The target is phosphoribosyl-ATP pyrophosphatase, an enzyme of histidine biosynthesis, here from the PVC group of bacteria.

Target sequence: MPESLLPLDRLMTTLRTRAAERPEGSYTTKLMNGGAEAIGRKIREEAEELIEAADEPDEAGRQHAIYEAGDLIYHAMVLMAWRGIELDEVAAELARREGTSGLVEKASRPAKKDSGTADS

The site includes a target loop, Pro23 to Ser26, and the start of the following helix, with Tyr27, Thr28 and Lys30. Other target helices contribute Arg18, a glutamate-rich stretch from Glu45 to Glu52, and a surface formed by Tyr67, Asp71, Tyr74 and His75.

Our starting design is a 72-residue minibinder: SRREERRRERQKEEDAEFEEFLKDAKALLEEHGKSEEEVEEALEEFKSAYKKFGFREAMMINDELLEKLIKQ

Folding the sequences together gives this model.
């Protein structure tokens, strides 16, 4: 796994363990015990926060959007763990879509036109 | 502005959820035989994480720390 994606893999592993063990006192357990309804409320909140952050100007807005995208991904992974979905199952589905999209895009690629002027 | 008002309400909700976590964590640590000093030290670490990283990241860190302490 690429080093830049290891945090997502570690988080998914932690969340699946939390879903299986439901440790007492854990915030994650409280959220998972609320099921799709409770987790879904958090997902909707984070999605709205990301959308608003993306509309904020400048680098500060971009950094805020990165933070909110992380929160959205986090809660989506909580829901996945609660439902018993593995991260690599989602990756496989996206890879399937890339194969289809890539074939269409290759067939449509326009030729690049060269132009030059010699004047010296 | 509306965005600033929503941020304040979100912060109030997060603070309240964090305080509830602290209360529950304290009770759980006491039930698992932790000393008063051990409990106080753990609560300070939970608060430090919240102050440093904010709610979402702190809760992930603190869930892991709490689990480790209870399994000792």
């Amino acid at each position: 796994m690429p080093e830049s994606l290891l945090p997502l893999d570690r988080l998914m592993t932690t969340l699946r363990t939390r879903a299986a063990e439901r440790p007492e006192g854990s915030y994650t357990t409280k959220l998972m015990n609320g099921g799709a309804e409770a987790i879904g409320r958090k997902i909707r909140e984070e999605a709205e926060e990301l959308i608003e952050a993306a509309d904020e100007p400048d680098e500060a807005g971009r950094q805020h959007a990165i933070y909110e995208a992380g929160d959205l991904i986090y809660h989506a992974m909580v829901l996945m763990a609660w439902r018993g979905i593995e991260l690599d199952e989602v990756a496989a589905e996206l890879a399937r879509r890339e194969g289809t999209s890539g074939l269409v895009e290759k067939a449509s690629r326009p030729a690049k036109k060269d132009s030059g002027t010699a004047d010296s | 502005s509306r965005r600033e008002e929503r941020r304040r309400e979100r912060q109030k909700e997060e603070d309240a959820e964090f305080e509830e976590f602290l209360k529950d964590a304290k009770a759980l640590l006491e039930e698992h035989g932790k000393s008063e000093e051990e409990v106080e030290e753990a609560l300070e670490e939970f608060k430090s994480a919240y102050k440093k990283f904010g709610f979402r990241e702190a809760m992930m860190i603190n869930d892991e720390l709490l689990e480790k302490l209870i399994k000792q």

We compare each variant with the reference, meaning the best design so far. All structures and outcomes here are computed rather than measured.

## Variant 1: D63K

Is the D63K variant a better binder than the reference?

Result: No, it is predicted to be far poorer. Asp63, in binder helix 3, hydrogen-bonds to target Ser26 and Thr28 and to the backbone of Tyr27 and Thr28. With lysine, the binder cannot be placed confidently. A carboxylate suits the exposed backbone NH groups at the start of a helix, and lysine probably cannot fill that role.

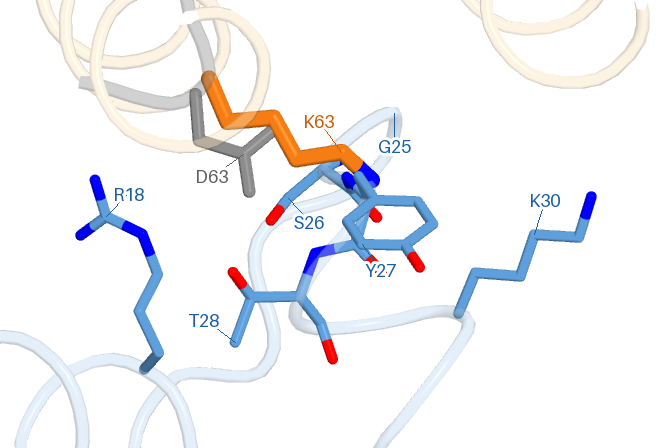
D63K, laid onto the reference pose near target Ser26, Tyr27 and Thr28, with the old side chain gray, the new one orange and target residues blue. Here and below, any dashes link polar atoms that lie close in one sampled model; a bond that most other predictions lack is treated as absent in the text.

## Variant 2: E67D

Does E67D reduce the binder's affinity for the target?

Result: No, predicted affinity seems steady. Glu67, in binder helix 3, forms a salt bridge with target Arg18 but lies near the like-charged Glu21. The shorter aspartate hardly reaches Arg18, so lost attraction and relieved repulsion may cancel. Binder Glu17 also switches its salt bridge from target Lys42 to Lys30.

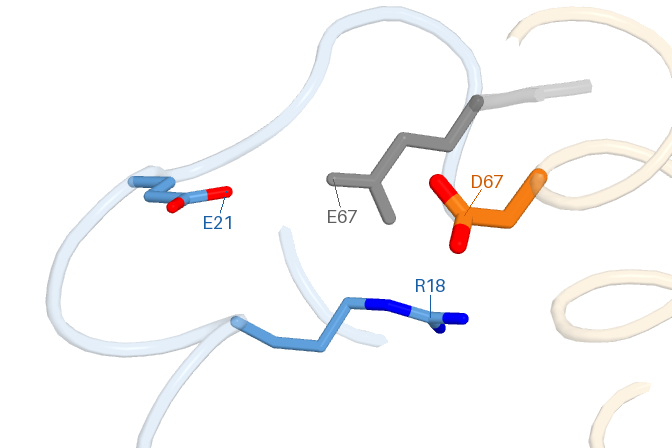
E67D beside target Arg18 and Glu21.

## Variant 3: D63L

Does D63L sacrifice binding strength?

Result: Yes, predicted strength falls sharply, and no reliable pose emerges. Leucine branches much as aspartate does, but its side chain cannot hydrogen-bond to target Ser26, Tyr27 or Thr28. Similar shape is apparently not enough.

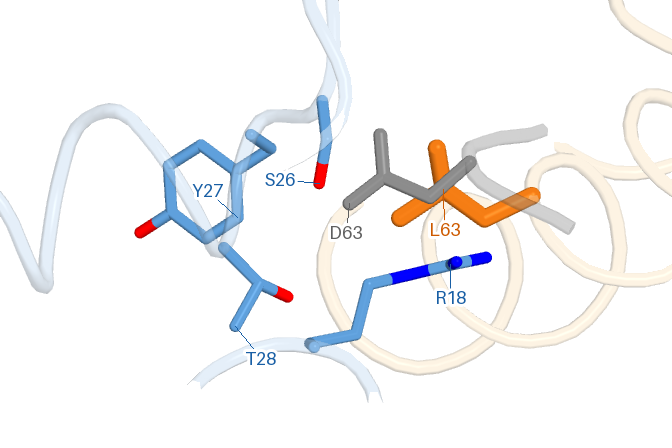
D63L with target Ser26, Tyr27 and Thr28.

## Variant 4: R3A

Does R3A make a better binder than the reference?

Result: No, the two are predicted to be on par. Arg3, early in binder helix 1, only grazes target Glu52, Asp55 and Glu56, and alanine makes no lasting contact. There seems little to lose, despite the complementary charges.

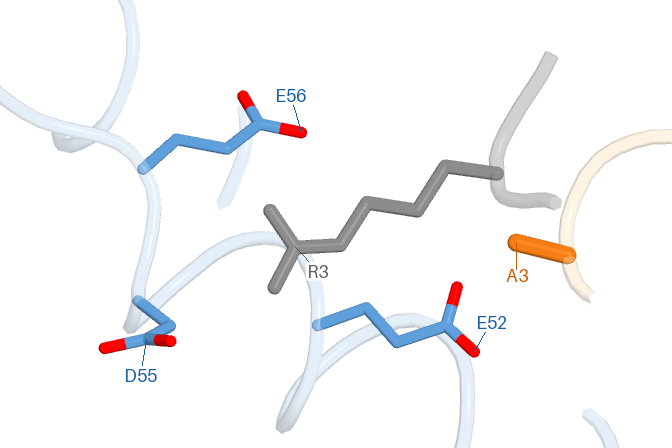
R3A with target Glu52, Asp55 and Glu56.

## Variant 5: E17Q

Does E17Q lower affinity for the target?

Result: No, computed affinity appears to hold. Glu17, in binder helix 1, forms a salt bridge with target Lys42, whereas neutral glutamine merely brushes Lys42 and Tyr27. That bridge probably contributes little, as is common for charge pairs exposed to water.

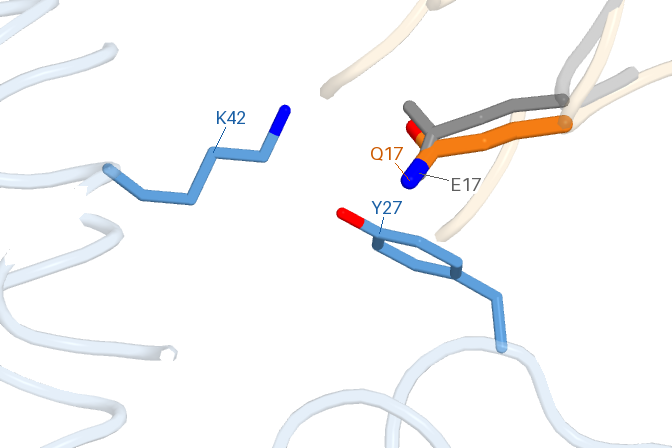
E17Q near target Tyr27 and Lys42.

## Variant 6: E67R

Does reversing a charge with E67R cost binding strength?

Result: No, modelled strength is preserved. The partners trade roles: arginine pairs with target Glu21 and faces a like charge in target Arg18, which gains a bridge to binder Glu64. Binder Glu17 also leaves target Lys42 for Lys30 and Tyr27. These exchanges may balance, and the starting design remains our reference.

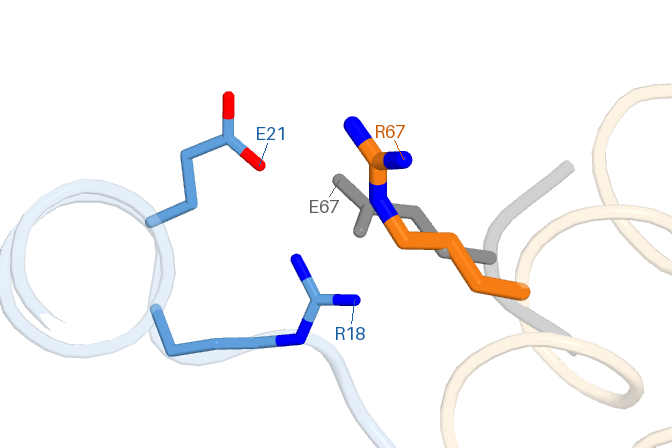
E67R beside target Arg18 and Glu21.

## Variant 7: L28A

Is the L28A variant a better binder than the reference?

Result: Yes, it is predicted to be far better, and it becomes the reference. Leucine and alanine at this helix 1 position both rest against target Glu24. The gains appear elsewhere: binder Phe21 now packs against target Tyr27, binder Asp24 against target Gly25, and binder Glu67 against target Arg18. A smaller side chain plausibly lets the whole binder settle closer.

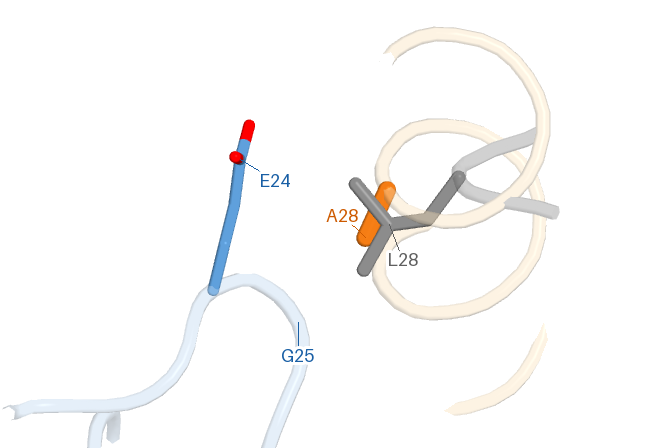
L28A next to target Glu24 and Gly25.

## Variant 8: E20F

Does E20F reduce the binder's affinity?

Result: Yes, predicted affinity seems to decrease. Glu20, in binder helix 1, forms a salt bridge with target Lys30, which phenylalanine scarcely touches. Binder Arg56 gains contact with target Tyr74, but that apparently cannot repay trading a charge pair for a ring with little to lean on.

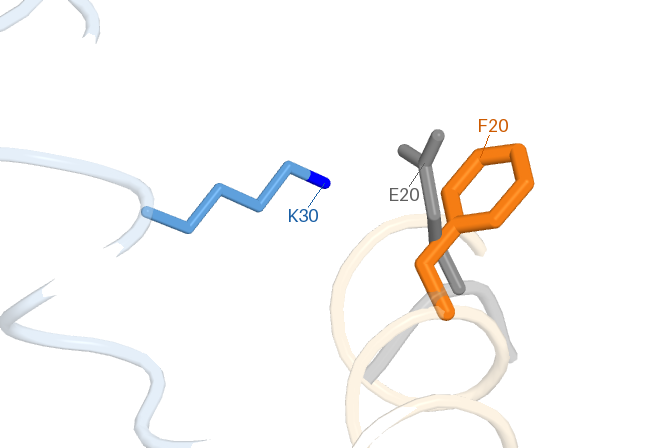
E20F near target Lys30.

## Variant 9: E57P

Does E57P sacrifice binding strength?

Result: No, strength is expected to be preserved. Binder Glu57 only skims target Tyr67, while proline packs against it. Proline often disrupts helices, but this position lies near the start of helix 3, which may explain the tolerance. The replacement is not carried forward.

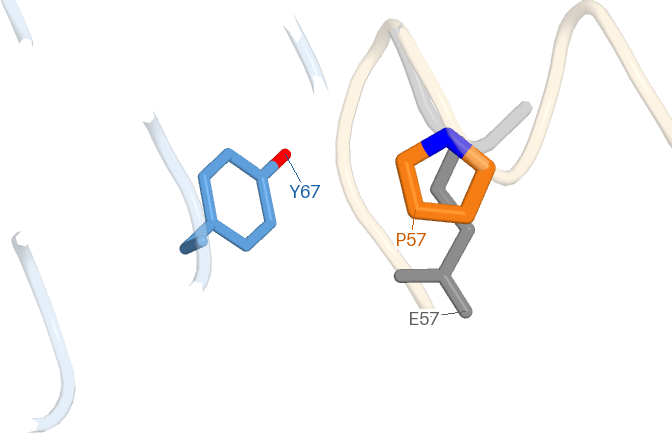
E57P beside target Tyr67.

## Variant 10: D63R

Does D63R give us a better binder than the reference?

Result: No, the prediction is a much poorer binder, with no dependable placement on the target. Binder Asp63 hydrogen-bonds to target Thr28 and the backbone of Tyr27 and Thr28. Arginine is long, positive and a hydrogen-bond donor, where the target seems to need a compact acceptor.

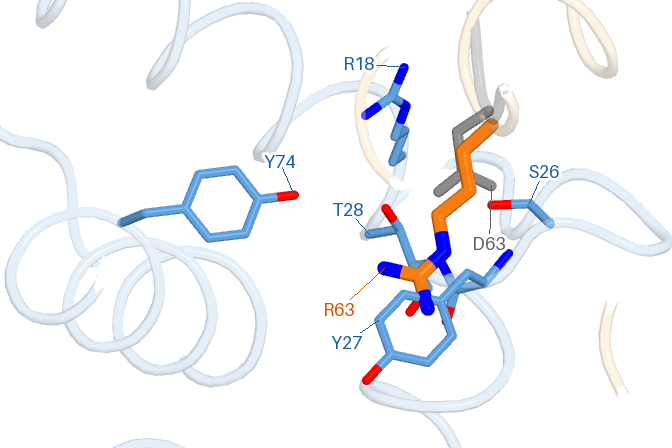
D63R, laid onto the reference pose near target Ser26, Tyr27 and Thr28.

## Variant 11: E31N

Does E31N weaken affinity for the target?

Result: No, predicted affinity seems to increase. Glu31, in binder helix 1, puts a negative charge close to target Glu24. Asparagine removes that charge and hydrogen-bonds to the same residue, probably turning repulsion into attraction. E31N joins L28A in the reference.

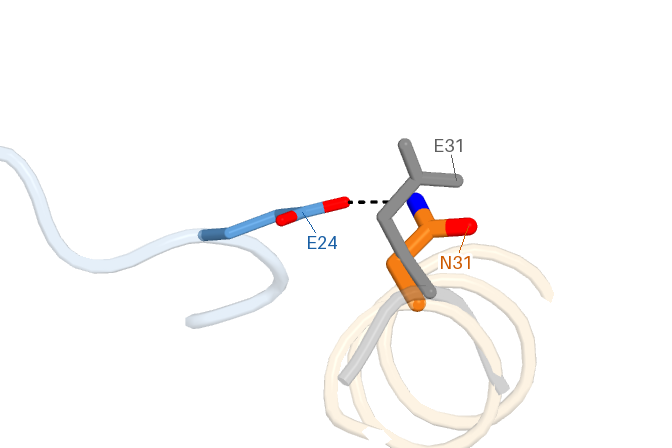
E31N beside target Glu24.

## Variant 12: E13N

Does E13N give up binding strength?

Result: No, computed strength stays about the same, and the reference stands. Glu13, in binder helix 1, sits near the like-charged target Glu45. Asparagine removes the charge but, unlike binder Asn31, finds no steady partner, which may be why nothing is gained.

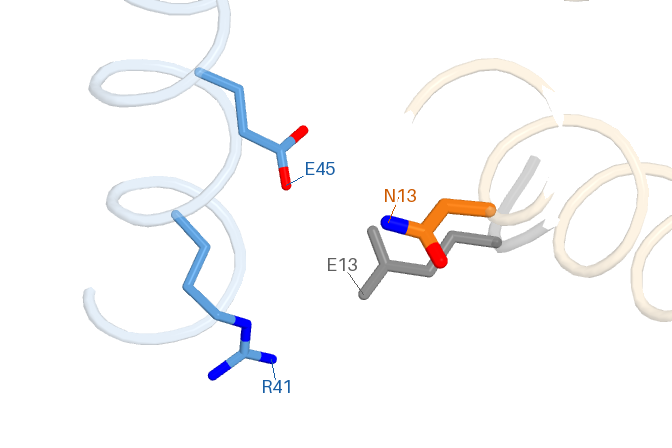
E13N with target Arg41 and Glu45.

## Variant 13: A28I

Is the A28I variant a better binder than the reference?

Result: No, it is predicted to be far poorer. Isoleucine still touches target Glu24, and binder Asp63 gains a hydrogen bond to target Ser26. However, binder Phe21 and Asp24 lose their packing against target Tyr27 and Gly25, and binder Asn31 loses its bond to target Glu24. The branched side chain likely props the surfaces apart.

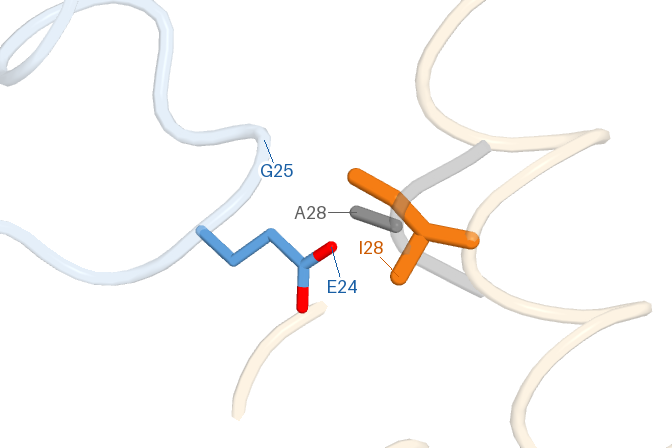
A28I next to target Glu24 and Gly25.

## Variant 14: A28F

Does A28F reduce affinity for the target?

Result: Yes, predicted affinity seems to drop steeply. Alanine fits against target Glu24, but phenylalanine leaves the binder's position uncertain, so we have no new contacts to read. Taken with leucine and isoleucine, it suggests there is little room beside this loop.

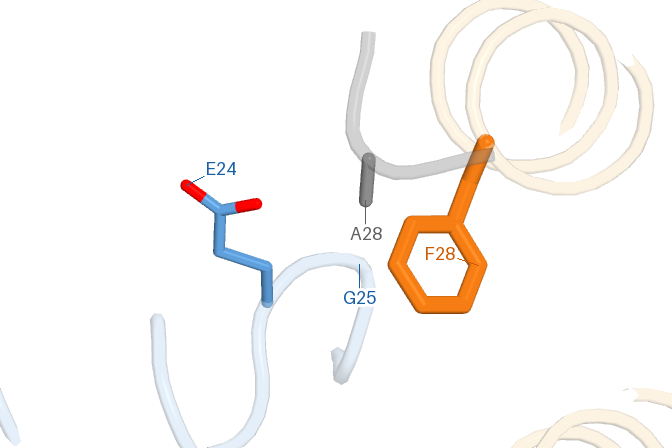
A28F with target Glu24 and Gly25.

## Variant 15: R56T

Does R56T sacrifice binding strength?

Result: No, predicted strength improves, and R56T enters the reference. Before the replacement, Arg56 in binder helix 3 packs against target Asp71. Threonine keeps that contact, adds target Tyr74 and His75, and hydrogen-bonds to Glu46. Binder Arg10 also gains packing and a salt bridge with target Glu45, and the backbone of binder Gly54 hydrogen-bonds to target Tyr67. A short polar side chain seems to allow a snugger fit.

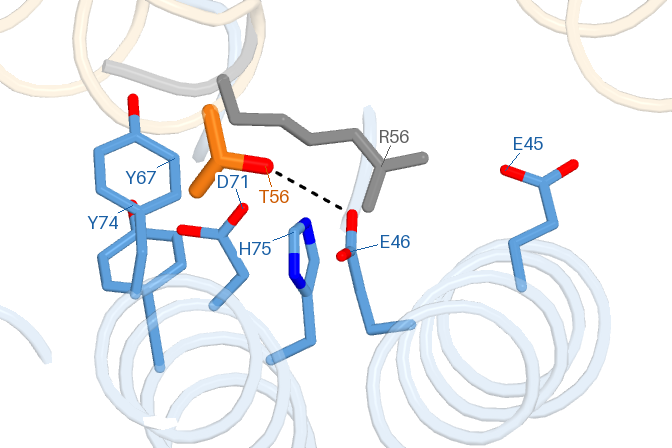
R56T among target Glu46, Asp71, Tyr74 and His75.

## Variant 16: D24H

Does D24H make a better binder than the reference?

Result: No, they are modelled as on par, so aspartate stays. Asp24, in binder helix 1, forms a salt bridge with target Lys30 in the current reference, while histidine has only glancing contact with target Gly25. This bridge appears dispensable.

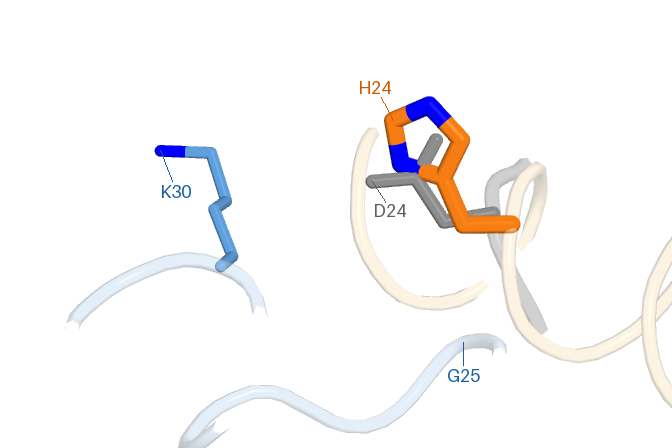
D24H near target Gly25 and Lys30.

## Variant 17: D63F

Does D63F lower the binder's affinity?

Result: Yes, computed affinity seems to fall a long way, and no convincing bound arrangement is found. An aromatic ring might in principle pack against target Tyr27, but it cannot reproduce aspartate's hydrogen bonds to Tyr27 and Thr28, and it may crowd them.

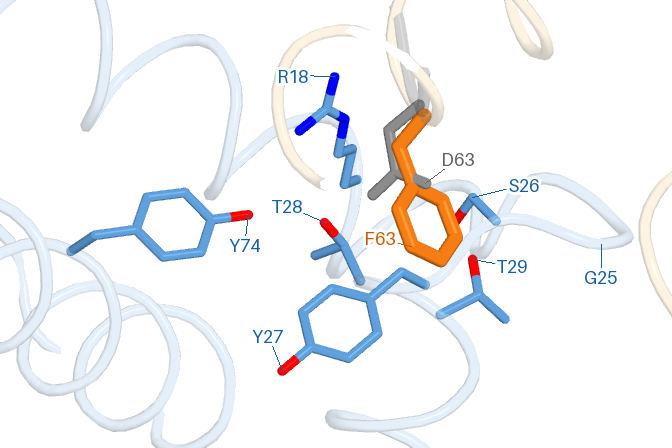
D63F, laid onto the reference pose near target Ser26, Tyr27, Thr28 and Tyr74.

## Variant 18: D63H

Does D63H cost binding strength?

Result: Yes, the predicted loss is large, and the pose is again unreliable. Histidine can form hydrogen bonds, but it is bulkier than aspartate and lacks the negative charge. Polarity alone apparently does not satisfy the backbone of target Tyr27 and Thr28.

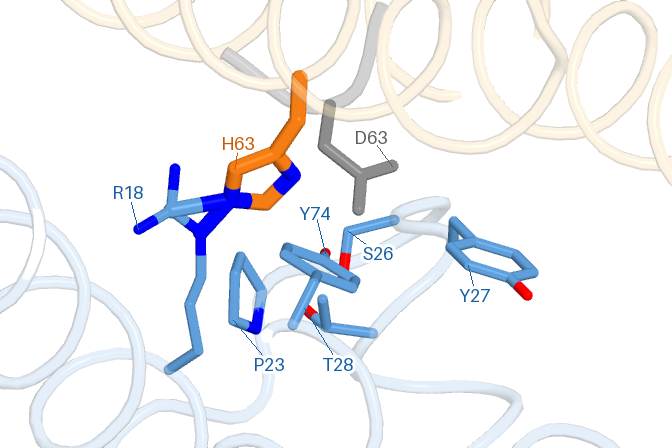
D63H with target Ser26, Tyr27 and Thr28.

## What this target wants

The best design combines L28A, E31N and R56T. It is predicted to bind far better than the start, with a confidently modelled interface.

Final sequence: SRREERRRERQKEEDAEFEEFLKDAKAALENHGKSEEEVEEALEEFKSAYKKFGFTEAMMINDELLEKLIKQ

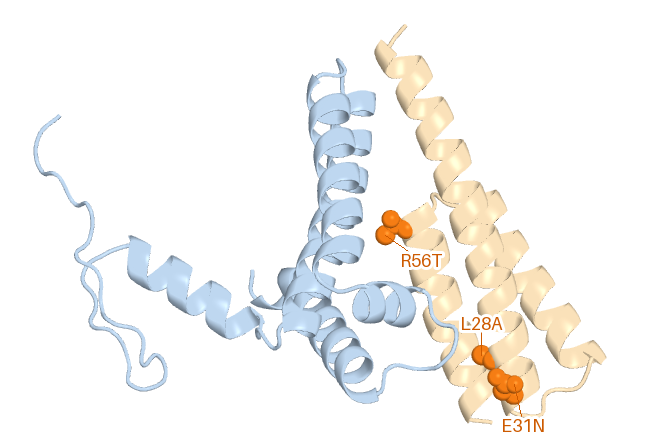
The final complex, with the target pale blue, the binder pale orange and the side chains changed by L28A, E31N and R56T as orange spheres.

The predictions strongly favor aspartate at binder position 63, hydrogen-bonded to the start of the target helix at Tyr27 and Thr28. Lysine, leucine, arginine, phenylalanine and histidine all fare far worse. Around it, binder Phe21, Phe55 and Met59 pack against target Tyr27, binder Met60 against target Leu11 and Tyr74, and binder Leu66 against the target loop. Binder Arg6 and Arg10 pair with the glutamate-rich helix. These supporting positions are not varied here, so their importance is inferred from contacts alone.

Facing target Glu24, the predictions favor a small residue, alanine, at binder position 28 and a neutral hydrogen-bond donor, asparagine, at 31. They disfavor bulk at the first and glutamate's negative charge at the second. At binder position 56 they prefer compact, polar threonine to arginine, and at 20, near target Lys30, glutamate to phenylalanine.

Binder positions 3, 13, 17, 24, 57 and 67 tolerate the replacements tried, even when a salt bridge disappears. Overall, the predictions favor keeping the Asp63 hydrogen bonds and a close fit against the target loop ahead of preserving every charge pair.